Nanobody design against a winged helix-turn-helix regulator from Nitrososphaera

The target is a winged helix-turn-helix transcriptional regulator from the archaeon Nitrososphaera, and the sequence used may represent just one domain of the protein. The site is a largely helical surface with adjoining loops. The binder is a 113-residue nanobody (VHH).

Target sequence: MKRDRRNFYPSLRVISKILRILLENPTITRTDLCQKAGLNYSRFLNHLDWLGQKGIIELKLDSCRVVVTLTKNGREFTMMLNQNNIR

Starting nanobody: QVQLQESGGGLVQPGGSLRLSCAASGTNFSFSGNGWYRQAPGKERELVASIYRTDTILYAESVEGRFTISRDNVKNTLYLQMNSLKPEDTAMYYCRDGRSGSWGQGTQVTVSS

Folding the sequences together gives this model.
Amino acid sequence: MKRDRRNFYPSLRVISKILRILLENPTITRTDLCQKAGLNYSRFLNHLDWLGQKGIIELKLDSCRVVVTLTKNGREFTMMLNQNNIR
Amino acid sequence: QVQLQESGGGLVQPGGSLRLSCAASGTNFSFSGNGWYRQAPGKERELVASIYRTDTILYAESVEGRFTISRDNVKNTLYLQMNSLKPEDTAMYYCRDGRSGSWGQGTQVTVSS
């Protein structure tokens, strides 16, 4: 079944987890990111696609492999979510 | 200087609705990421809903489908429409401006039969 972006609604918990991993791992493959996030691959790809559509992440070629990285907008978005420093 | 003023809280029965407002001065919401947060007694403050730029919206799973965040850029005001309210939604609700990191003073929402 193809991903239907119009019907997909991301989970804040999943988005936050993926973004935290990307802050800690600036160059990481999709497979390793999915494994670290502990997600079903289909759910992971739907969230990754959403993040890409919003310009939060991008795919890059790094040493003959494809890695996921945060864009400039993605770092801003992540900092907004992480500035939830509730004390 | 950024100032945020929440309003619209109150006492409501389960299943009821409230609309929270957050009026801002000293910042422009249209160029920022903004969010609604809540804190119940004895718990940490949690993100409830966020809006980033024009159309990047996320909700906590506990409120998805019941709450709607929106922003009026002319009035520089952030809204949270809360429907189908439950006792577990009882909390002090705060808005936050992501650009400045500023918080409002909060508005109390109490859901009780």

Residues are numbered sequentially along each chain, without an antibody numbering scheme. On the target, the site comprises helical residues L12, R13, I15, W50, K54, N73, E76, F77, M80, L81 and Q83, together with loop residues Y9, P10, S11, I56 and N84. Every structure and binding outcome described here is a computed prediction, not a measurement.

All mutations are in the nanobody. Each trial modifies the best design so far, called the current lead, and is compared with it. The first lead is the starting nanobody, which the model cannot place on the target with confidence.

Trial 1. T56I, in CDR2, is predicted to be advantageous. The threonine design has no reliable binding mode, whereas the new isoleucine rests against target W50, K54, I56 and F77. Isoleucine keeps the branched shape of threonine but replaces its hydroxyl with hydrocarbon. This probably suits a patch formed by aromatic rings, an aliphatic side chain and the nonpolar stem of a lysine. T56I is carried forward in the current lead.

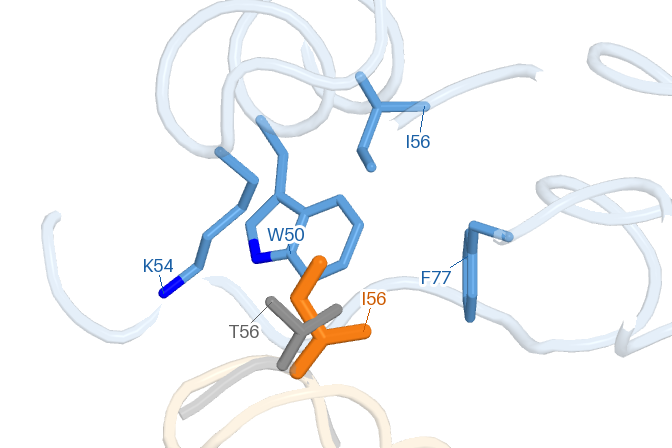
T56I beside target W50, K54, I56 and F77, with the old side chain in gray, the new one in orange and target residues in blue. Dashes in these pictures mark polar contacts in a single prediction; the discussion ignores those that don't recur across predictions.

Trial 2. G33D/Y52S, spanning CDR1 and CDR2, is expected to reduce affinity sharply. In the current lead, G33 only grazes target M80, while Y52 lies against target E76 and F77 and hydrogen bonds to E76 and the backbone of N73. The double mutant has no dependable placement. It introduces a charge near a methionine and removes a well-connected aromatic ring, but this trial cannot separate the two effects. Neither mutation is kept.

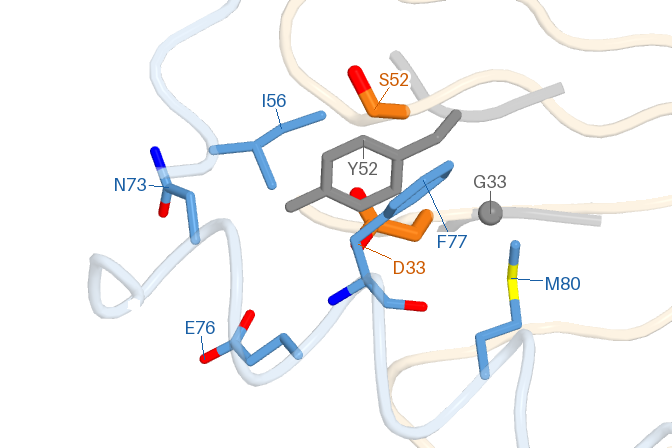
G33D/Y52S with target I56, N73, E76, F77 and M80.

Trial 3. Y52F makes the nanobody less likely to bind, by the model. Phenylalanine still meets target E76 and F77 and also reaches M80, but the hydrogen bonds to E76 and the N73 backbone disappear. Because the two side chains differ only by a hydroxyl, the result suggests that this group is useful where the nonpolar surface meets polar partners. The lead retains Y52.

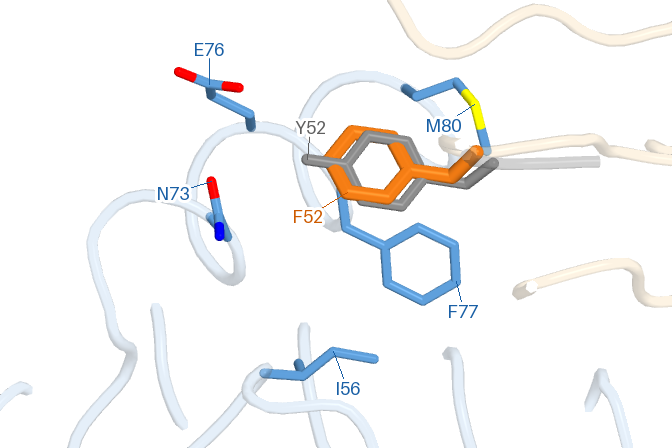
Y52F with target I56, N73, E76, F77 and M80.

Trial 4. L58I, in CDR2, is predicted to be damaging. Leucine sits among target P10, L12, I15, W50 and F77, while isoleucine keeps L12, W50 and F77 but loses P10 and I15. The two residues are equal in size and similarly hydrophobic, so shape is the likely difference. Branching nearer the backbone appears to fit this cluster less well in the present lead, and L58 stays.

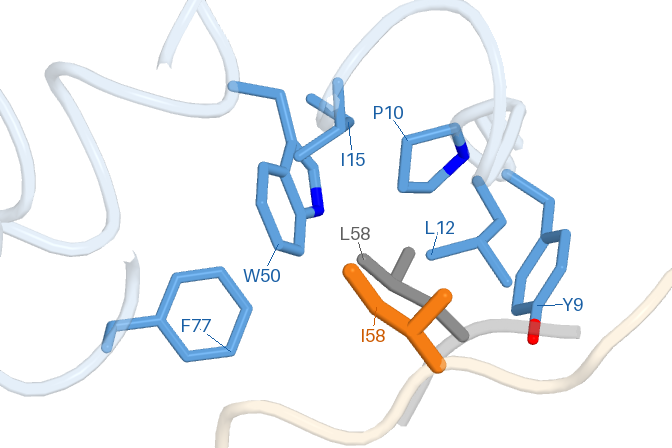
L58I with target Y9, P10, L12, I15, W50 and F77.

Trial 5. N34L, in CDR1, is predicted to be tolerated, with essentially no change. Asparagine and leucine both make only marginal contact with target M80. Added hydrophobicity presumably offers little when the side chain hardly engages the target. The current lead is unchanged.

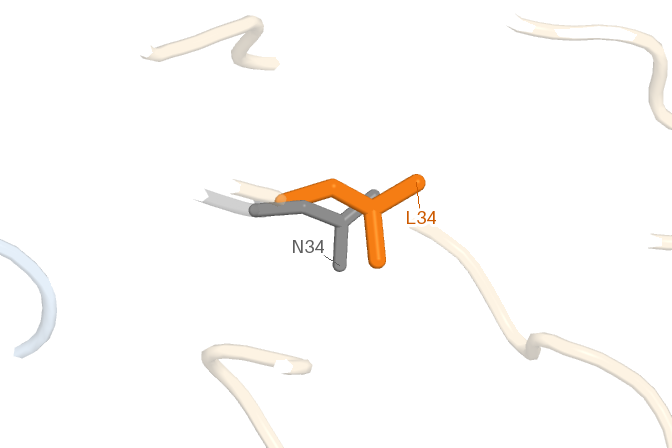
N34L, with no target residue near enough to be drawn.

Trial 6. With Y59R, in CDR2, the nanobody is much less likely to bind, by the model. Y59 merely brushes target L12, yet the arginine variant cannot be positioned reliably. So light a contact does not explain so large an effect. The new positive charge, or a disturbance of the segment carrying L58, may be responsible. The mutation is discarded.

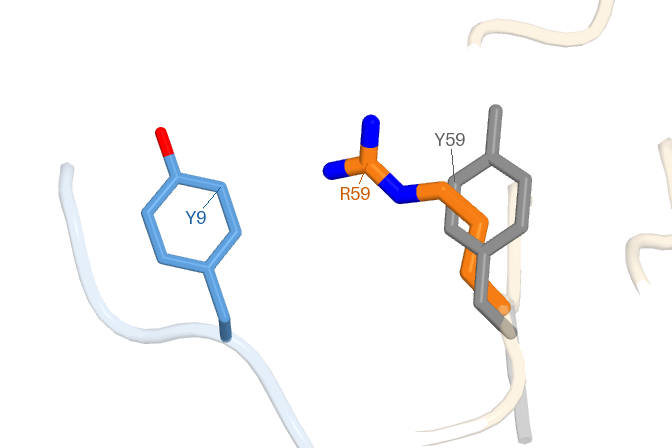
Y59R with target Y9.

Trial 7. Y52S on its own is expected to reduce affinity. Serine touches target F77 and M80 but lacks the tyrosine's hydrogen bonds to N73 and E76, probably because its hydroxyl has too short a reach. Elsewhere, nanobody R53 gains a salt bridge to target E76, and nanobody E61 contacts and hydrogen bonds to target S11. Against this, nanobody D55 loses its backbone hydrogen bond to target K54, and L58 parts from target P10.

The decline is milder than in trial 2, which suggests that G33D adds harm there, at least in combination with Y52S. The lead keeps its tyrosine.

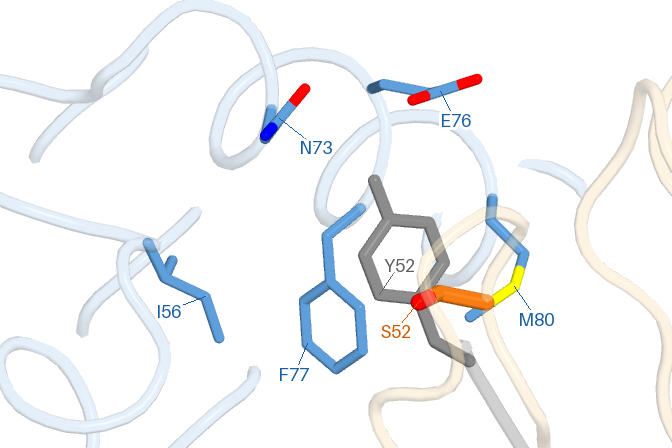
Y52S with target I56, N73, E76, F77 and M80.

Trial 8. Y52D is predicted to be severely damaging. The tyrosine's contacts with target N73, E76 and F77 give way to a complex that the model cannot define with confidence. Aspartate removes the ring and would bring a negative charge close to E76. Repulsion and the cost of burying a carboxylate could explain why it fares worse than neutral serine. It is not retained.

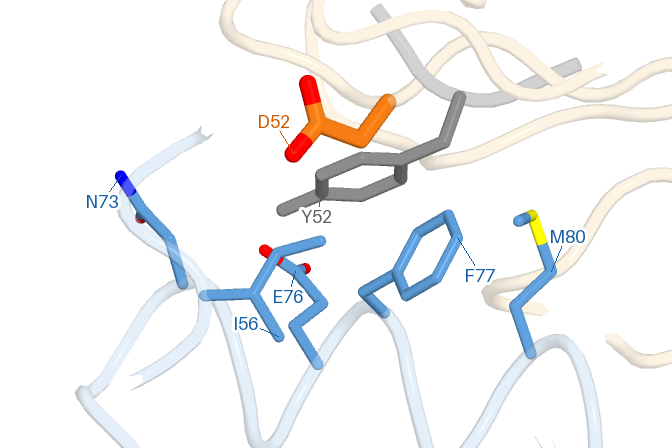
Y52D with target I56, N73, E76, F77 and M80.

Trial 9. L58E is expected to reduce affinity greatly. Leucine occupies the cluster of target P10, L12, I15, W50 and F77, and with glutamate no convincing binding mode remains. These mainly nonpolar neighbors would do little to compensate a charged group for leaving water. The contrast with L58I suggests that hydrophobic character matters more here than exact shape. The lead is unchanged.

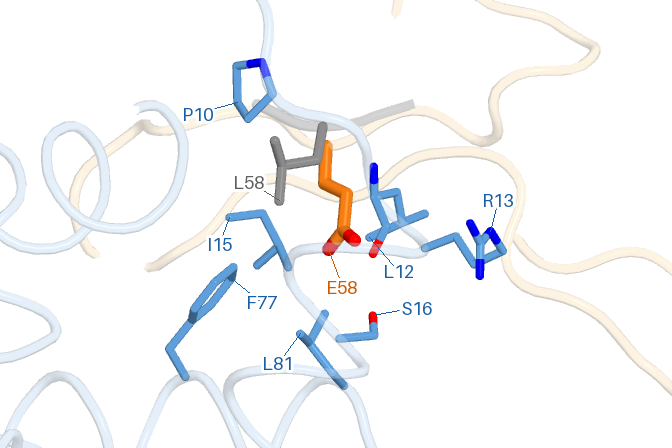
L58E, with the variant overlaid on the earlier design's pose, beside target P10, L12, R13, I15, S16, F77 and L81.

Trial 10. Y52F/Y59G is less likely to bind than the current lead, by the model. As in trial 3, F52 contacts target E76, F77 and M80 without the tyrosine's hydrogen bonds. G59, like Y59, only skims target L12, and nanobody I56 loses contact with target W50.

Y52F alone also lowers predicted binding, so no separate penalty can be assigned to Y59G. The complex persists without a side chain at position 59, which hints that the outcome of trial 6 owes more to adding arginine than to removing tyrosine. Neither mutation is carried forward.

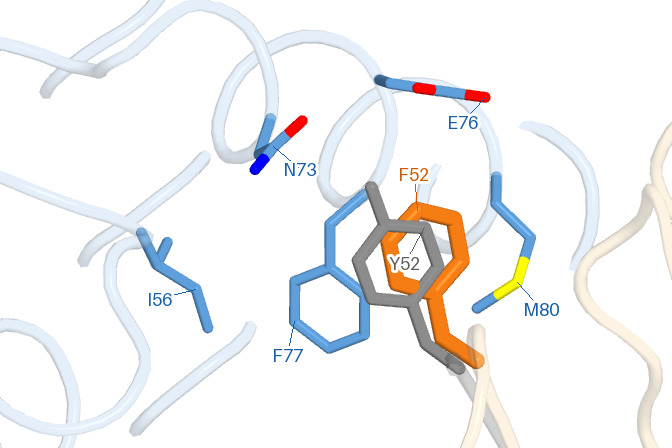
Y52F, from the Y52F/Y59G variant, with target I56, N73, E76, F77 and M80.

Trial 11. The model predicts that D55T, in CDR2, is damaging. D55 forms a backbone hydrogen bond with target K54, and the threonine variant has no trustworthy placement. A backbone bond could in principle survive the substitution, so this contact is not a full explanation. Aspartate may favor the required loop shape or complement the lysine's positive charge. D55 remains.

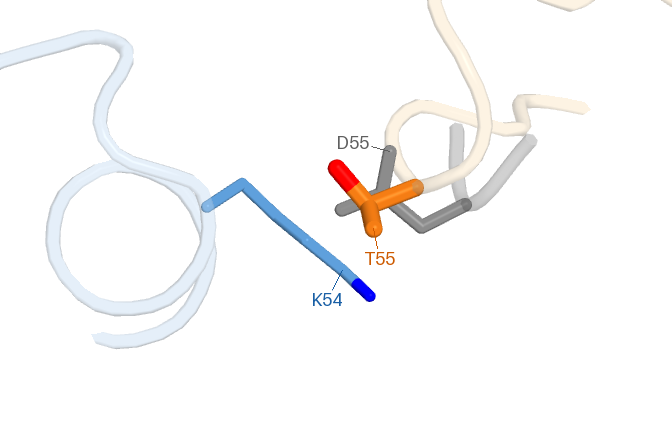
D55T with target K54.

Trial 12. G33F is expected to enhance affinity. Where glycine scarcely reaches target M80, phenylalanine lies against F77, M80, L81 and N84. The ring plausibly fills unused space over a largely hydrophobic helical surface, which would also fit the apparent cost of aspartate at this position.

The nanobody shifts on the target. Its framework residues Y37 and E61 gain hydrogen bonds to the target N84 backbone and S11, respectively, and its Y59 forms a backbone-to-backbone hydrogen bond with target L12. Nanobody Y52 loses its hydrogen bond to target E76, so that bond is evidently not indispensable. The current lead now carries G33F/T56I.

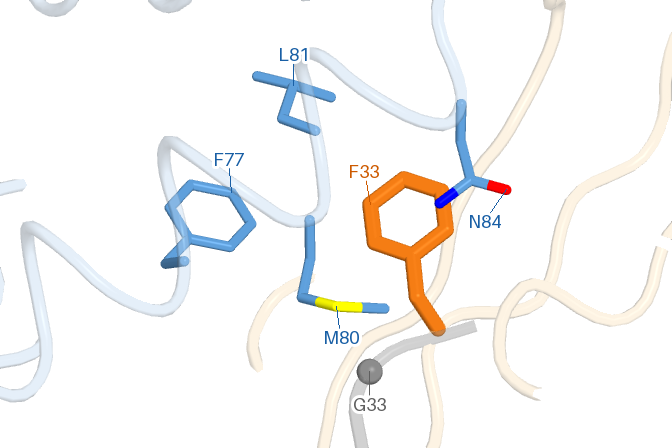
G33F with target F77, M80, L81 and N84.

Trial 13. Y52L is predicted to reduce affinity. In the shifted lead, Y52 rests on target F77 and M80, whereas leucine contacts N73 and F77 in a different binding orientation. That rearrangement makes a purely local explanation uncertain. Taken with the phenylalanine, serine and aspartate variants, the result suggests that the position favors a ring and a hydroxyl together. Y52 is retained.

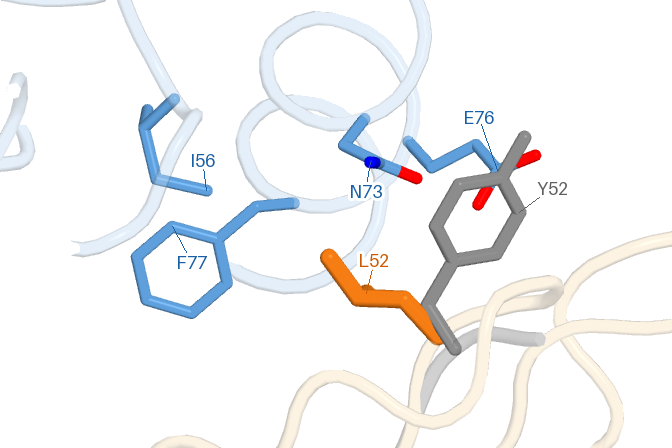
Y52L, with the old binder overlaid on the new pose, beside target I56, N73, E76 and F77.

Trial 14. R96W, in CDR3, makes the nanobody more likely to bind, by the model. Arginine hydrogen bonds to target N84 and touches I86, while tryptophan lies across M80, Q83 and N84. Its broad, rigid ring system may cover the end of this helix better than a flexible, charged chain.

Nanobody Y37 exchanges its hydrogen bond to the target N84 backbone for one to the same residue's side chain, and F33 loses contact with N84. Nanobody Y52 leaves target M80 and settles against N73, hydrogen bonding to its backbone. R96W joins G33F/T56I in the current lead.

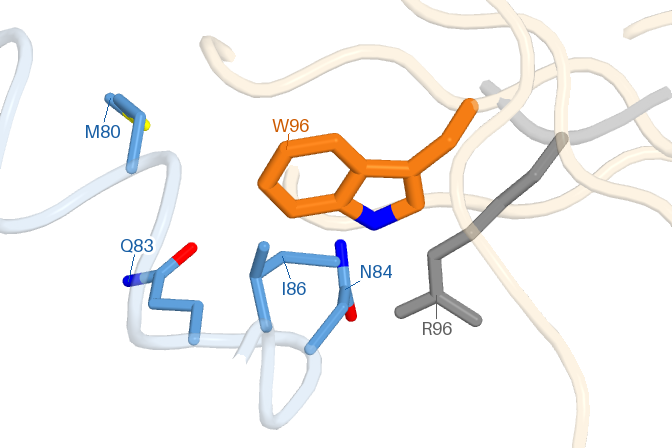
R96W with target M80, Q83, N84 and I86.

Trial 15. L58I, applied to this later lead, is predicted to be tolerated, leaving binding about the same. Leucine again contacts target P10, L12, I15, W50 and F77, while isoleucine keeps only L12 and I15. The contacts do not explain why the loss is harmless here but costly in trial 4. Support from F33 and W96 may make the interface less sensitive to shape at this position. With no predicted gain, L58 stays.

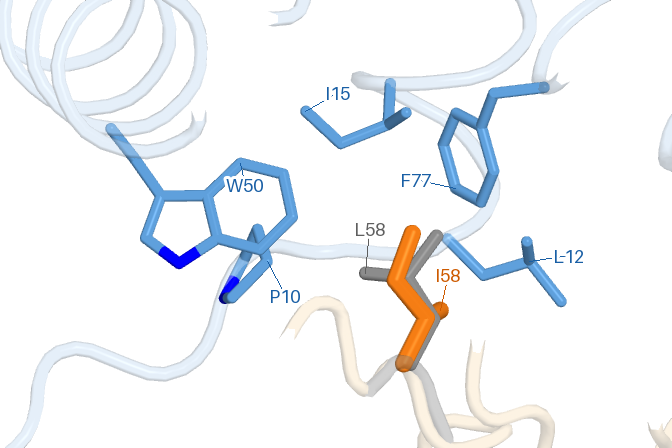
L58I with target P10, L12, I15, W50 and F77.

Trial 16. R53Q/I56V, both in CDR2, is expected to enhance affinity. R53 rests against target N73, whereas glutamine only lightly touches N73 and E76. At nanobody position 56, isoleucine contacts target K54, I56 and F77, and valine contacts W50, K54 and F77. Nanobody Y52 now also meets target I56.

The smaller valine may let the loop seat more closely while preserving nonpolar contact, and glutamine removes a charge that forms no salt bridge in the lead. Neither mutation is tested alone, so the gain belongs to the pair. Both are carried forward.

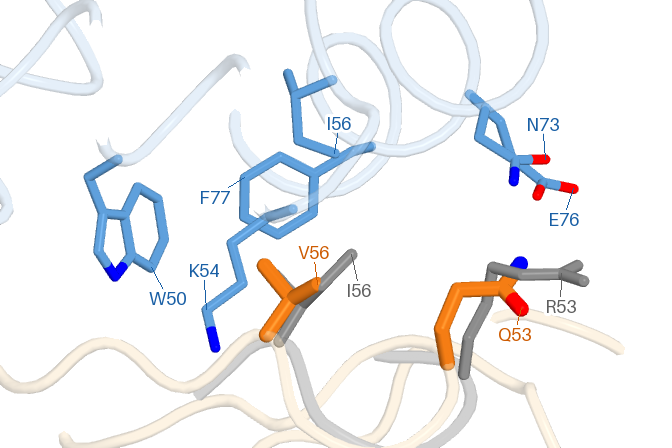
R53Q/I56V with target W50, K54, I56, N73, E76 and F77.

The best design overall is that of trial 16, which differs from the start by G33F/R53Q/T56V/R96W. It is far more likely to bind than the starting nanobody, by the model, and its interface is predicted with confidence.

Final nanobody: QVQLQESGGGLVQPGGSLRLSCAASGTNFSFSFNGWYRQAPGKERELVASIYQTDVILYAESVEGRFTISRDNVKNTLYLQMNSLKPEDTAMYYCWDGRSGSWGQGTQVTVSS

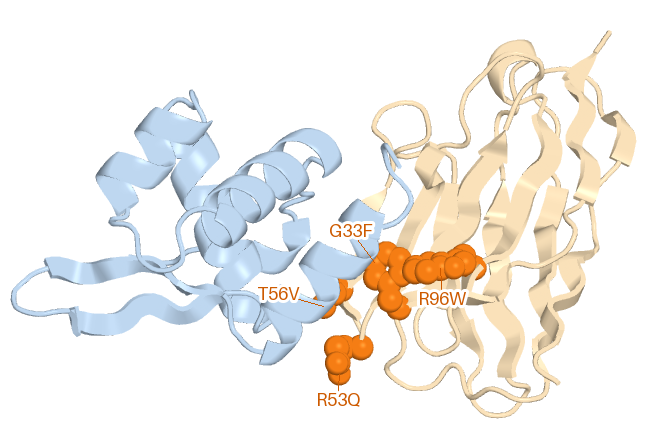
The whole final complex, with the target in pale blue, the nanobody in pale orange and the side chains that differ from the start as orange spheres.

For this target, the predictions favor hydrophobic coverage around F77, mainly from CDR2. Nanobody position 58 suits a leucine that fills the cluster of target P10, L12, I15, W50 and F77, with nanobody L47 also covering L12. Position 56 suits a branched nonpolar residue, valine or isoleucine, against target W50, K54 and F77. Large aromatics extend the interface, with nanobody F33 over target F77, M80 and L81, and W96 over target M80, Q83 and N84.

Polar contacts border this core. Tyrosine is preferred at nanobody position 52, where it rests against target I56 and F77 and hydrogen bonds to E76 and the N73 backbone. Aspartate is preferred at 55, where it forms a salt bridge and a backbone hydrogen bond with target K54. In the framework, Y37 and E61 hydrogen bond to target N84 and S11, respectively, and W103 also contacts N84.

The predictions argue against acidic residues at nanobody positions 52 and 58, and probably at 33. They also disfavor arginine at 59, threonine at 55 and every tested replacement of Y52. Isoleucine at 58 is at best neutral, and leucine at the peripheral position 34 brings no predicted benefit.